Interviewer: An aspartate on a target helix sits where all three binding loops of this nanobody meet. The target is a flavin reductase domain FMN-binding protein from Bacillota.

Its sequence is: MKELHIAQVSEKIINELPDGALLTVESNGKLNTMAIGWATLGRVWNKPILTVMVRFSRFTHDVIKNADSFTVSFSTEGKLKEIIAKCGSKSGRDIDKFKEYNLTPEYVEGIESPYIAEGDLHLVCKMVYKNTMEPELLSDEIKDRWYKDNDYHTIYYGEVVKVLKNE

The starting nanobody is: QWQLVESGGGLVQAGGSLRLSCTASGFLVSIFIMGWYRQTAGNEREWVAFIFIFGETDYADSVKGRFTISRDNAKNTVYLQMNSLKPEDTAVYYCAALPPGEDNNSWGQGTPVTVSS

The predicted pose of the binder on its target:
Amino acid sequence: MKELHIAQVSEKIINELPDGALLTVESNGKLNTMAIGWATLGRVWNKPILTVMVRFSRFTHDVIKNADSFTVSFSTEGKLKEIIAKCGSKSGRDIDKFKEYNLTPEYVEGIESPYIAEGDLHLVCKMVYKNTMEPELLSDEIKDRWYKDNDYHTIYYGEVVKVLKNE
Amino acid sequence: QWQLVESGGGLVQAGGSLRLSCTASGFLVSIFIMGWYRQTAGNEREWVAFIFIFGETDYADSVKGRFTISRDNAKNTVYLQMNSLKPEDTAVYYCAALPPGEDNNSWGQGTPVTVSS
């Protein structure tokens, strides 16, 4: 595992999101991972910031709300792609996804949330901000397409403190 | 708005071949994981094949070596080439667009395939 600068991988990260990634969070003795496909990467507060989104209905919503960190693991070389594609409908409430999919949590010093060792590119993030969507601020198109059931997201802002590549 | 329309199903004898097509409107097949599922009466939909955005493919063990998923971005269409068909391949076949982490998959209407012995 080697450490990279975010600028070396930023294009790859954005292009890989449609194939999905694993968001992993640990807080207060609870650990969960879930598939995501929606995120942003940018520069805010003079920091590299990754935003991730978690719907109210997801088990990760309960784990991440008080978390100090999160990670996002990508399968840019295909090892987790099937798991990510299939993972979206199963809840960490009902199964231990780490046991079910043979996933190995690995930790970075000073960061509570592990990354998934079976991925090949990892963003390790410290939580710096969050906000919950205000429904009246969504465009009608986005609200009608993605939020008819009122299952909105909270958006979590993480400072990217490490970028790790499997080699 | 987003639509997937499957075609190409029908009746075929065991050992035969069919090619299913799935044409999308309202979005580009090149920007999503596209997949095929199948369903028999009284059962849940069973995964058959995926094609990922950079063209990598994956298959269920029961069809590996016999079925091929492909994509034609110019026609906004995904295909499932089914060879060496068996009676157990009889099902309604569904095309899907799969946004990861969202439970709002887009599905086609399905195209029935019957494989007679």
């Amino acid at each position: 595992m080697k450490e990279l600068h975010i600028a070396q991988v930023s294009e790859k990260i954005i292009n890989e999101l449609p194939d999905g990634a694993l968001l992993t969070v640990e807080s207060n003795g609870k650990l969960n991972t879930m598939a995501i496909g929606w995120a942003t990467l940018g520069r805010v507060w003079n920091k590299p910031i990754l935003t991730v989104m978690v719907r109210f209905s997801r088990f990760t919503h309960d784990v991440i709300k008080n978390a100090d960190s999160f990670t996002v693991s990508f399968s840019t070389e295909g090892k987790l792609k099937e798991i990510i594609a299939k993972c979206g409908s199963k809840s960490g409430r009902d199964i231990d996804k780490f046991k079910e999919y043979n996933l190995t949590p690995e930790y970075v010093e000073g960061i509570e949330s592990p990354y998934i060792a079976e991925g090949d590119l990892h963003l390790v993030c410290k939580m710096v901000y969050k906000n919950t969507m205000e429904p009246e601020l969504l465009s009608d198109e986005i609200k009608d397409r993605w939020y008819k059931d009122n299952d909105y997201h909270t958006i979590y802002y993480g400072e990217v403190v490490k970028v790790l590549k499997n080699e | 708005q987003w639509q997937l329309v499957e075609s190409g199903g029908g009746l075929v004898q065991a050992g035969g071949s069919l090619r299913l097509s799935c044409t999308a409107s309202g979005f580009l097949v090149s920007i999503f994981i596209m997949g095929w599922y199948r369903q028999t009466a009284g059962n849940e939909r069973e995964w058959v094949a995926f094609i990922f955005i950079f063209g990598e493919t994956d298959y269920a063990d029961s069809v590996k070596g016999r079925f091929t998923i492909s994509r034609d971005n110019a026609k906004n269409t995904v295909y499932l080439q089914m060879n060496s068909l068996k009676p157990e391949d009889t099902a309604v076949y569904y095309c899907a667009a799969l946004p990861p982490g969202e439970d709002n998959n887009s599905w086609g209407q399905g195209t029935p395939v019957t494989v007679s012995s």

How do they fit together?

Designer: The structures and binding outcomes here are all computational predictions, not experimental measurements. That aspartate is target D19, contacted by binder I33 in CDR1, F52 and I53 in CDR2, and P100 in CDR3. CDR2 also lies against the target helix bearing K81, E82, A85 and K86, while CDR3 reaches target W38, R55 and R58. Numbering is sequential along each chain, not by an antibody scheme.

Interviewer: With that design as the parent, what does F52I do in CDR2?

Designer: The mutant ranks lower. The phenylalanine rests against target D19 and K81, but the isoleucine version cannot be placed reliably, so there are no new contacts to explain the drop.

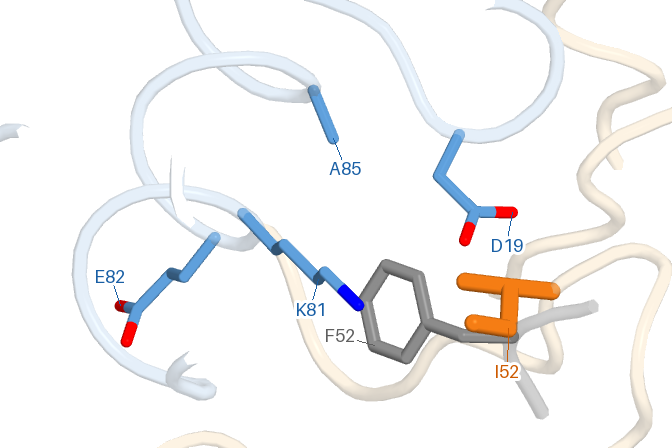
F52I is shown near target D19, K81, E82 and A85, with the old side chain gray, the new one orange and target residues blue. Only one of the repeated predictions is pictured each time, with dashes for its possible hydrogen bonds; some don't hold up in repeat predictions, and the text doesn't count them.

Interviewer: And a polar side chain there, F52Q?

Designer: The predicted effect is negative too. Again the model settles on no dependable arrangement, so blaming the loss of the ring against target D19 and K81 is only an inference. The parent keeps F52.

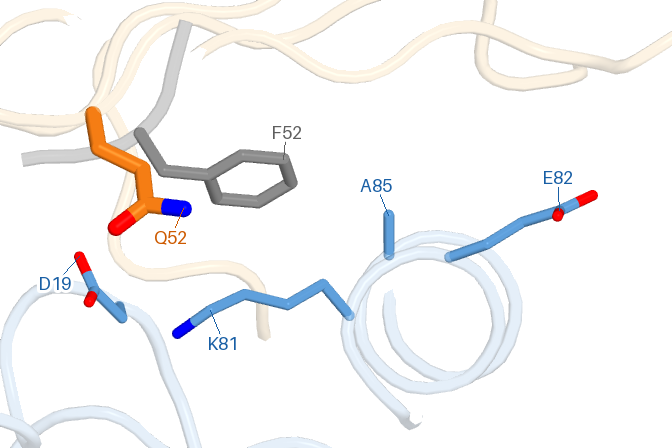
F52Q is shown with target D19, K81, E82 and A85.

Interviewer: What about F54M, further along that loop?

Designer: It is predicted to be harmless, with no gain either. Phenylalanine lies against target N15, whereas methionine only grazes N15, E16 and D19. That suggests this particular ring contributes little. The parent is unchanged.

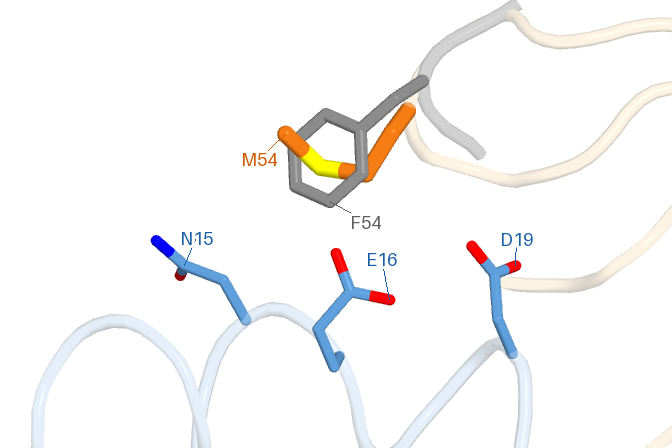
F54M is shown with target N15, E16 and D19.

Interviewer: How does P99V fare in CDR3?

Designer: It is predicted to stabilize the complex. Proline has no lasting contact with the target, while valine nestles against target W38 and W146. Its branched hydrocarbon side chain plausibly suits those broad rings, though freeing the backbone from proline may also matter. This mutant becomes the parent.

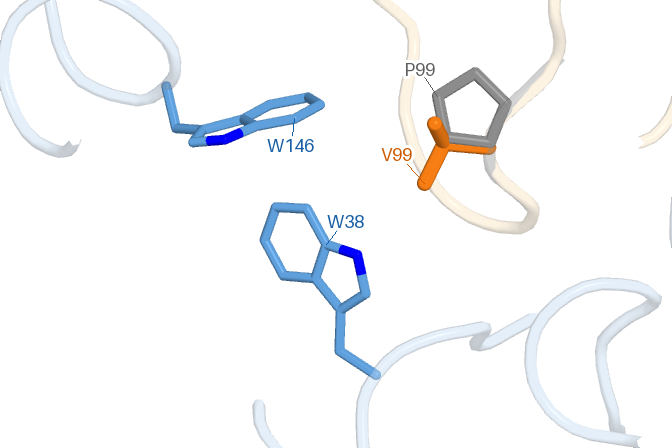
P99V is shown with target W38 and W146.

Interviewer: Back in CDR2, what happens with I53T?

Designer: The mutant is more likely to bind, by the model, and is carried forward. Like isoleucine, threonine sits against target P18 and D19 and hydrogen-bonds to D19 through its backbone. It adds a side-chain hydrogen bond to D19, so the likely benefit is a hydroxyl partner for the carboxylate with the packing preserved. Elsewhere, binder D103 gains a hydrogen bond to the backbone of target S89.

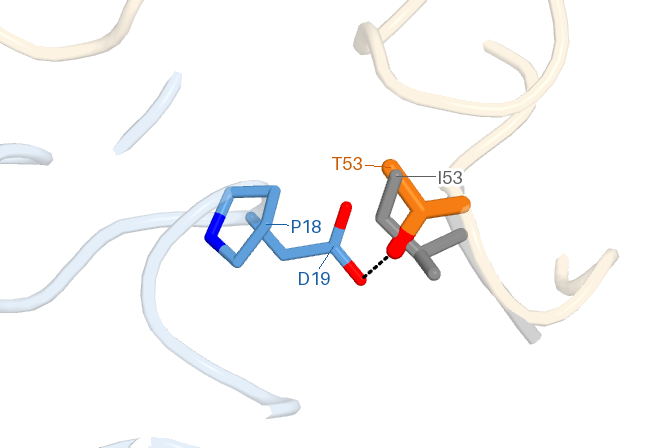
I53T is shown with target P18 and D19.

Interviewer: And D58S, also in CDR2?

Designer: The predicted effect is positive. The binder's aspartate sits close to target E82, putting negative charges together, whereas neutral serine hydrogen-bonds to that glutamate. Trading repulsion for attraction probably explains the gain, which comes even though binder D103 loses its bond to target S89. S58 joins the parent.

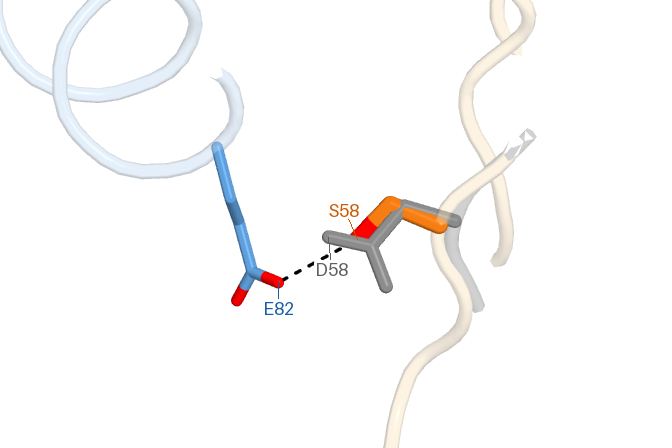
D58S is shown with target E82.

Interviewer: What about I31K in CDR1 together with F54Q?

Designer: The pair ranks higher, and both substitutions are kept. Binder position 31 only brushes target P18, before and after. At 54, packing against target N15 gives way to a hydrogen bond with its backbone, and the glutamine's own backbone bonds to target D19. Binder D103 also bonds to target S89, while binder E56 comes near the like charge of D19. The glutamine's contacts look useful, but neither substitution appears alone, so the credit cannot be divided.

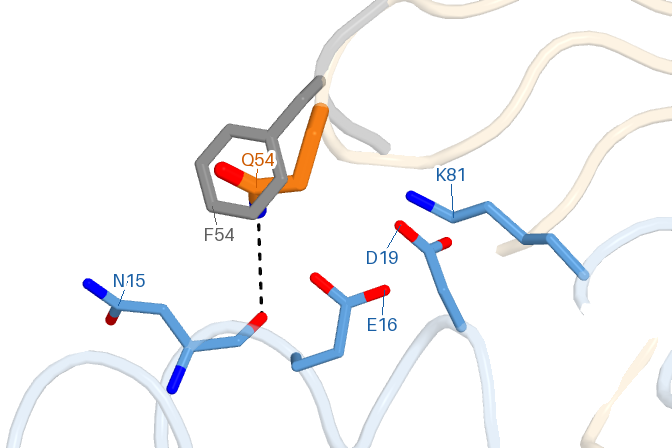
F54Q is shown with target N15, E16, D19 and K81.

Interviewer: On this parent, how does F52H do?

Designer: It is predicted to be harmful. F52 now touches target A85 as well as D19 and K81. Histidine keeps only D19 and K81, and binder S58 loses its bond to target E82. A smaller, more polar ring may cover this surface less well, and a new salt bridge from binder D103 to target R58 does not rescue it. F52 stays.

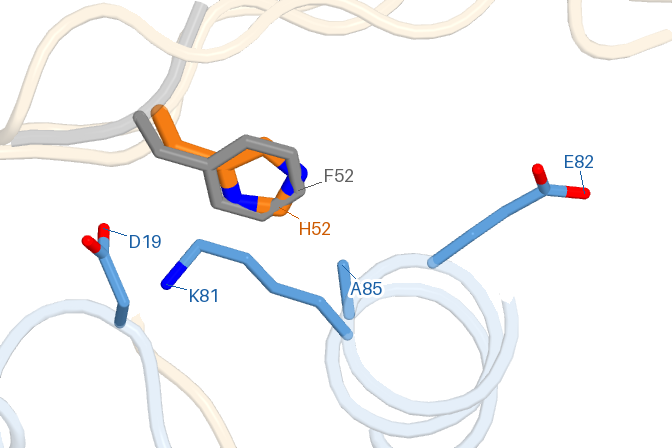
F52H is shown with target D19, K81, E82 and A85.

Interviewer: What does F50W do in CDR2?

Designer: It ranks about level with the parent, which keeps F50. Tryptophan retains the packing against target A85 and K86 and extends to E82. Binder E56 gains packing against target K81, while binder D103 loses its bond to target S89. There seems to be room for a larger ring, but no net reward.

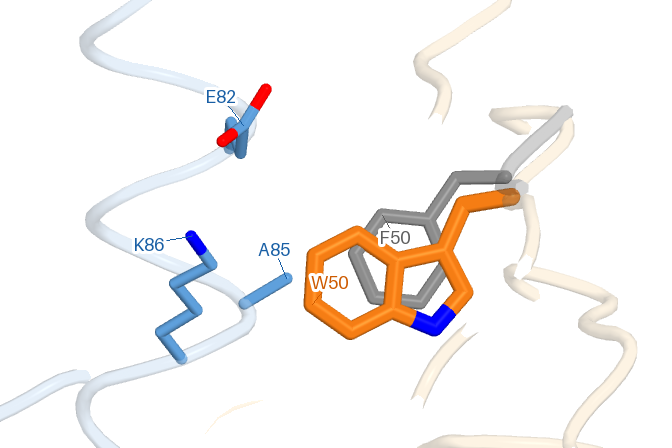
F50W is shown with target E82, A85 and K86.

Interviewer: And F52L?

Designer: By the model, this mutant is less likely to bind, so it is set aside. Leucine contacts target D19 and K81 but misses A85, and binder F50 loses contact with target K86. Binder Q54 gains hydrogen bonds to target E16 and D19, yet the result suggests that hydrophobicity alone cannot replace the flat ring.

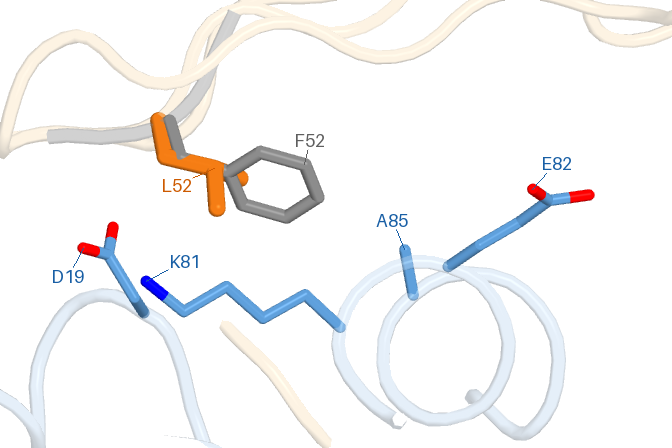
F52L is shown with target D19, K81, E82 and A85.

Interviewer: What about reversing a CDR3 charge with D103R?

Designer: The predicted effect is neutral. Aspartate hydrogen-bonds to target S89, whereas arginine lies against target R58 and S91. The added packing may offset both the lost bond and the repulsion from R58, or the position may simply matter little. The parent keeps D103.

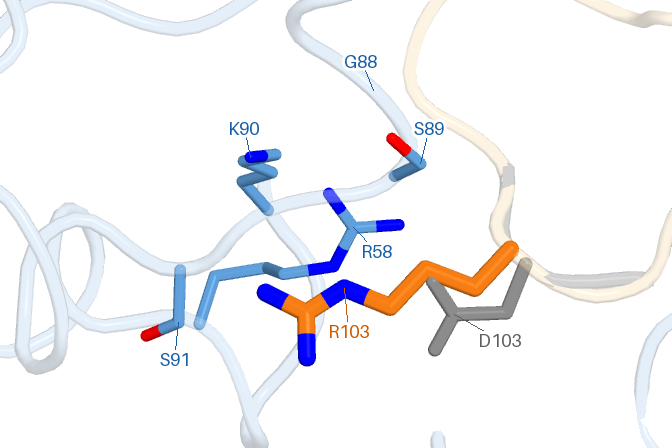
D103R is shown with target R58, G88, S89, K90 and S91.

Interviewer: How do Q54I and P100W fare together?

Designer: They are predicted to destabilize the complex, and neither is kept. Isoleucine gives up the hydrogen bonds to target N15 and D19 and only skims D19 and K81. Binder P100 fits against target P18, D19, G20 and G37, with a backbone-to-backbone bond to G37. Tryptophan spreads across to target A35, I36 and W38, bonding to P18 and W38 instead.

Despite other new contacts, binder V99 loses target W38, and binder E56 loses its salt bridge to target K81. The bulky ring may displace its neighbors, but either substitution could be responsible.

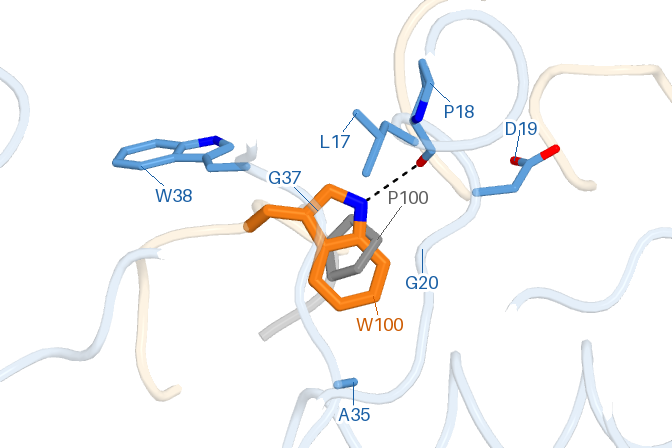
P100W is shown with target P18, D19, G20, A35, G37 and W38.

Interviewer: In CDR1, what does I33H do?

Designer: It ranks far lower, so I33 remains. Isoleucine rests on target D19, while histidine contacts target A85 instead. Binder T53 also loses target P18, binder Q54 loses its backbone bond to D19, and binder D103 loses its bond to target S89. A compact aliphatic side chain here may help seat the neighboring loops.

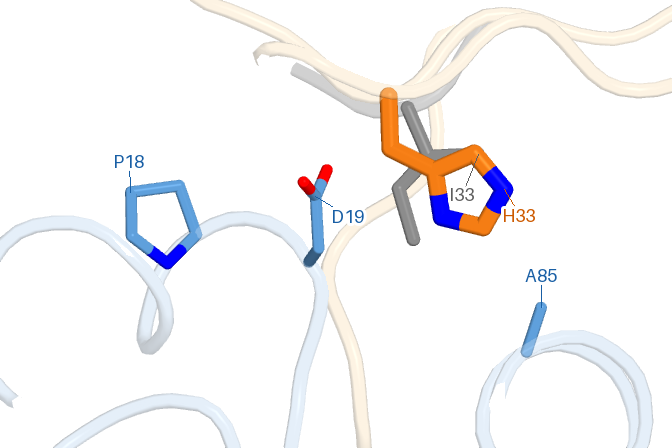
I33H is shown with target P18, D19 and A85.

Interviewer: What about F52Y?

Designer: It is predicted to be harmless, though no improvement, and the parent stands. Tyrosine keeps target D19 and K81, but the A85 contact goes, as does the bond from binder S58 to target E82. Histidine loses those too, so those losses alone cannot explain its lower rank. Across the substitutions at 52, the better inference is a preference for a six-membered aromatic ring.

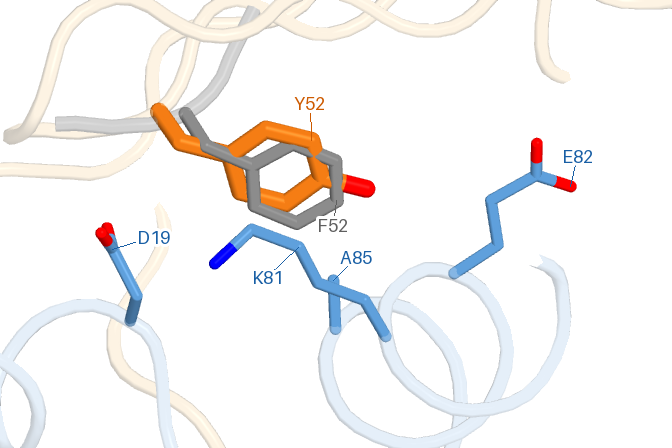
F52Y is shown with target D19, K81, E82 and A85.

Interviewer: And T53K combined with P100K?

Designer: The predicted effect is strongly negative, and both are dropped. Binder K53 forms a salt bridge with target D19 but loses threonine's packing and hydrogen bonds. Binder K100 leaves target G37 and bonds to the backbone of target I84 and A85. Binder F52 also loses D19, and binder Q54 loses its bonds to target N15 and D19. Complementary charge apparently cannot make up for the disturbed fit, though the blame cannot be assigned to either lysine.

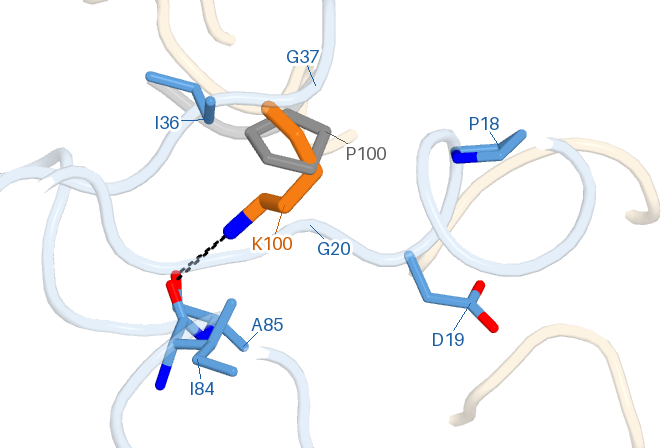
P100K is shown with target P18, D19, G20, G37, I84 and A85.

Interviewer: What does V99T do in CDR3?

Designer: The ranking is essentially unchanged, and V99 stays. Threonine has much the same branched shape and still sits against target W38 and W146, which suggests shape counts for more here than strict hydrophobicity. Elsewhere, gains such as binder L98 meeting target A85 may balance losses such as binder Q54's backbone bond to target D19.

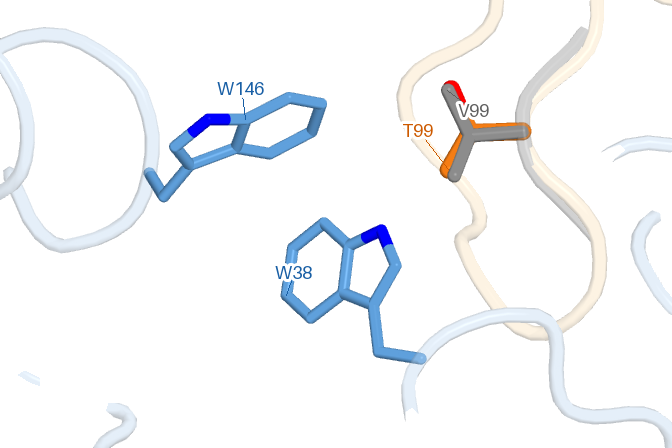
V99T is shown with target W38 and W146.

Interviewer: Which design ranks best overall?

Designer: The one carrying I31K, I53T, F54Q, D58S and P99V. It ranks far higher than the start, and its interface is predicted with confidence.

Its sequence is: QWQLVESGGGLVQAGGSLRLSCTASGFLVSKFIMGWYRQTAGNEREWVAFIFTQGETSYADSVKGRFTISRDNAKNTVYLQMNSLKPEDTAVYYCAALVPGEDNNSWGQGTPVTVSS

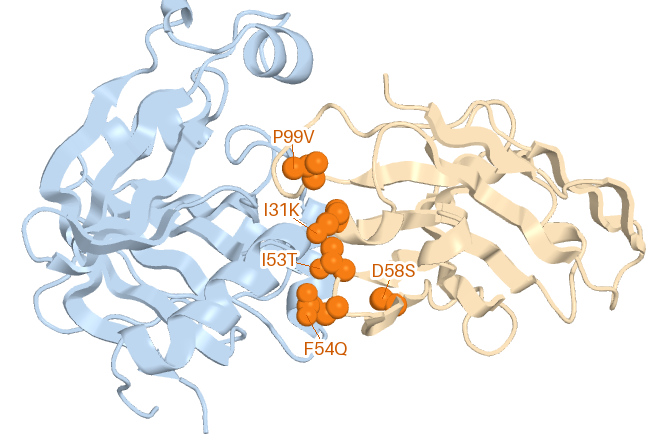
The whole final complex is shown with the target pale blue, the binder pale orange and side chains that differ from the start as orange spheres.

Interviewer: So what does this target want from a binder?

Designer: The predictions favor a close fit around target D19, with aliphatic I33, phenylalanine or tyrosine at binder position 52, and a threonine at 53 that both packs and hydrogen-bonds. Binder Q54, which comes with K31, and P100, against target G37, also belong to the favored design, though their support comes from paired substitutions.

Beyond that center, the predictions favor a small branched residue at binder position 99 against target W38 and W146, and a neutral hydrogen-bonding residue at 58 facing target E82. Binder positions 50 and 103 tolerate the alternatives tried. Framework W2 and W47 add packing, and binder E102 forms a salt bridge with target R55, but their importance is untested.

The model argues against an acid facing target E82, histidine at binder position 33, and aliphatic or smaller polar residues at 52. It also disfavors the pairs that put a large side chain at 100 while stripping hydrogen bonds from CDR2, even when they bring new packing or a salt bridge to target D19.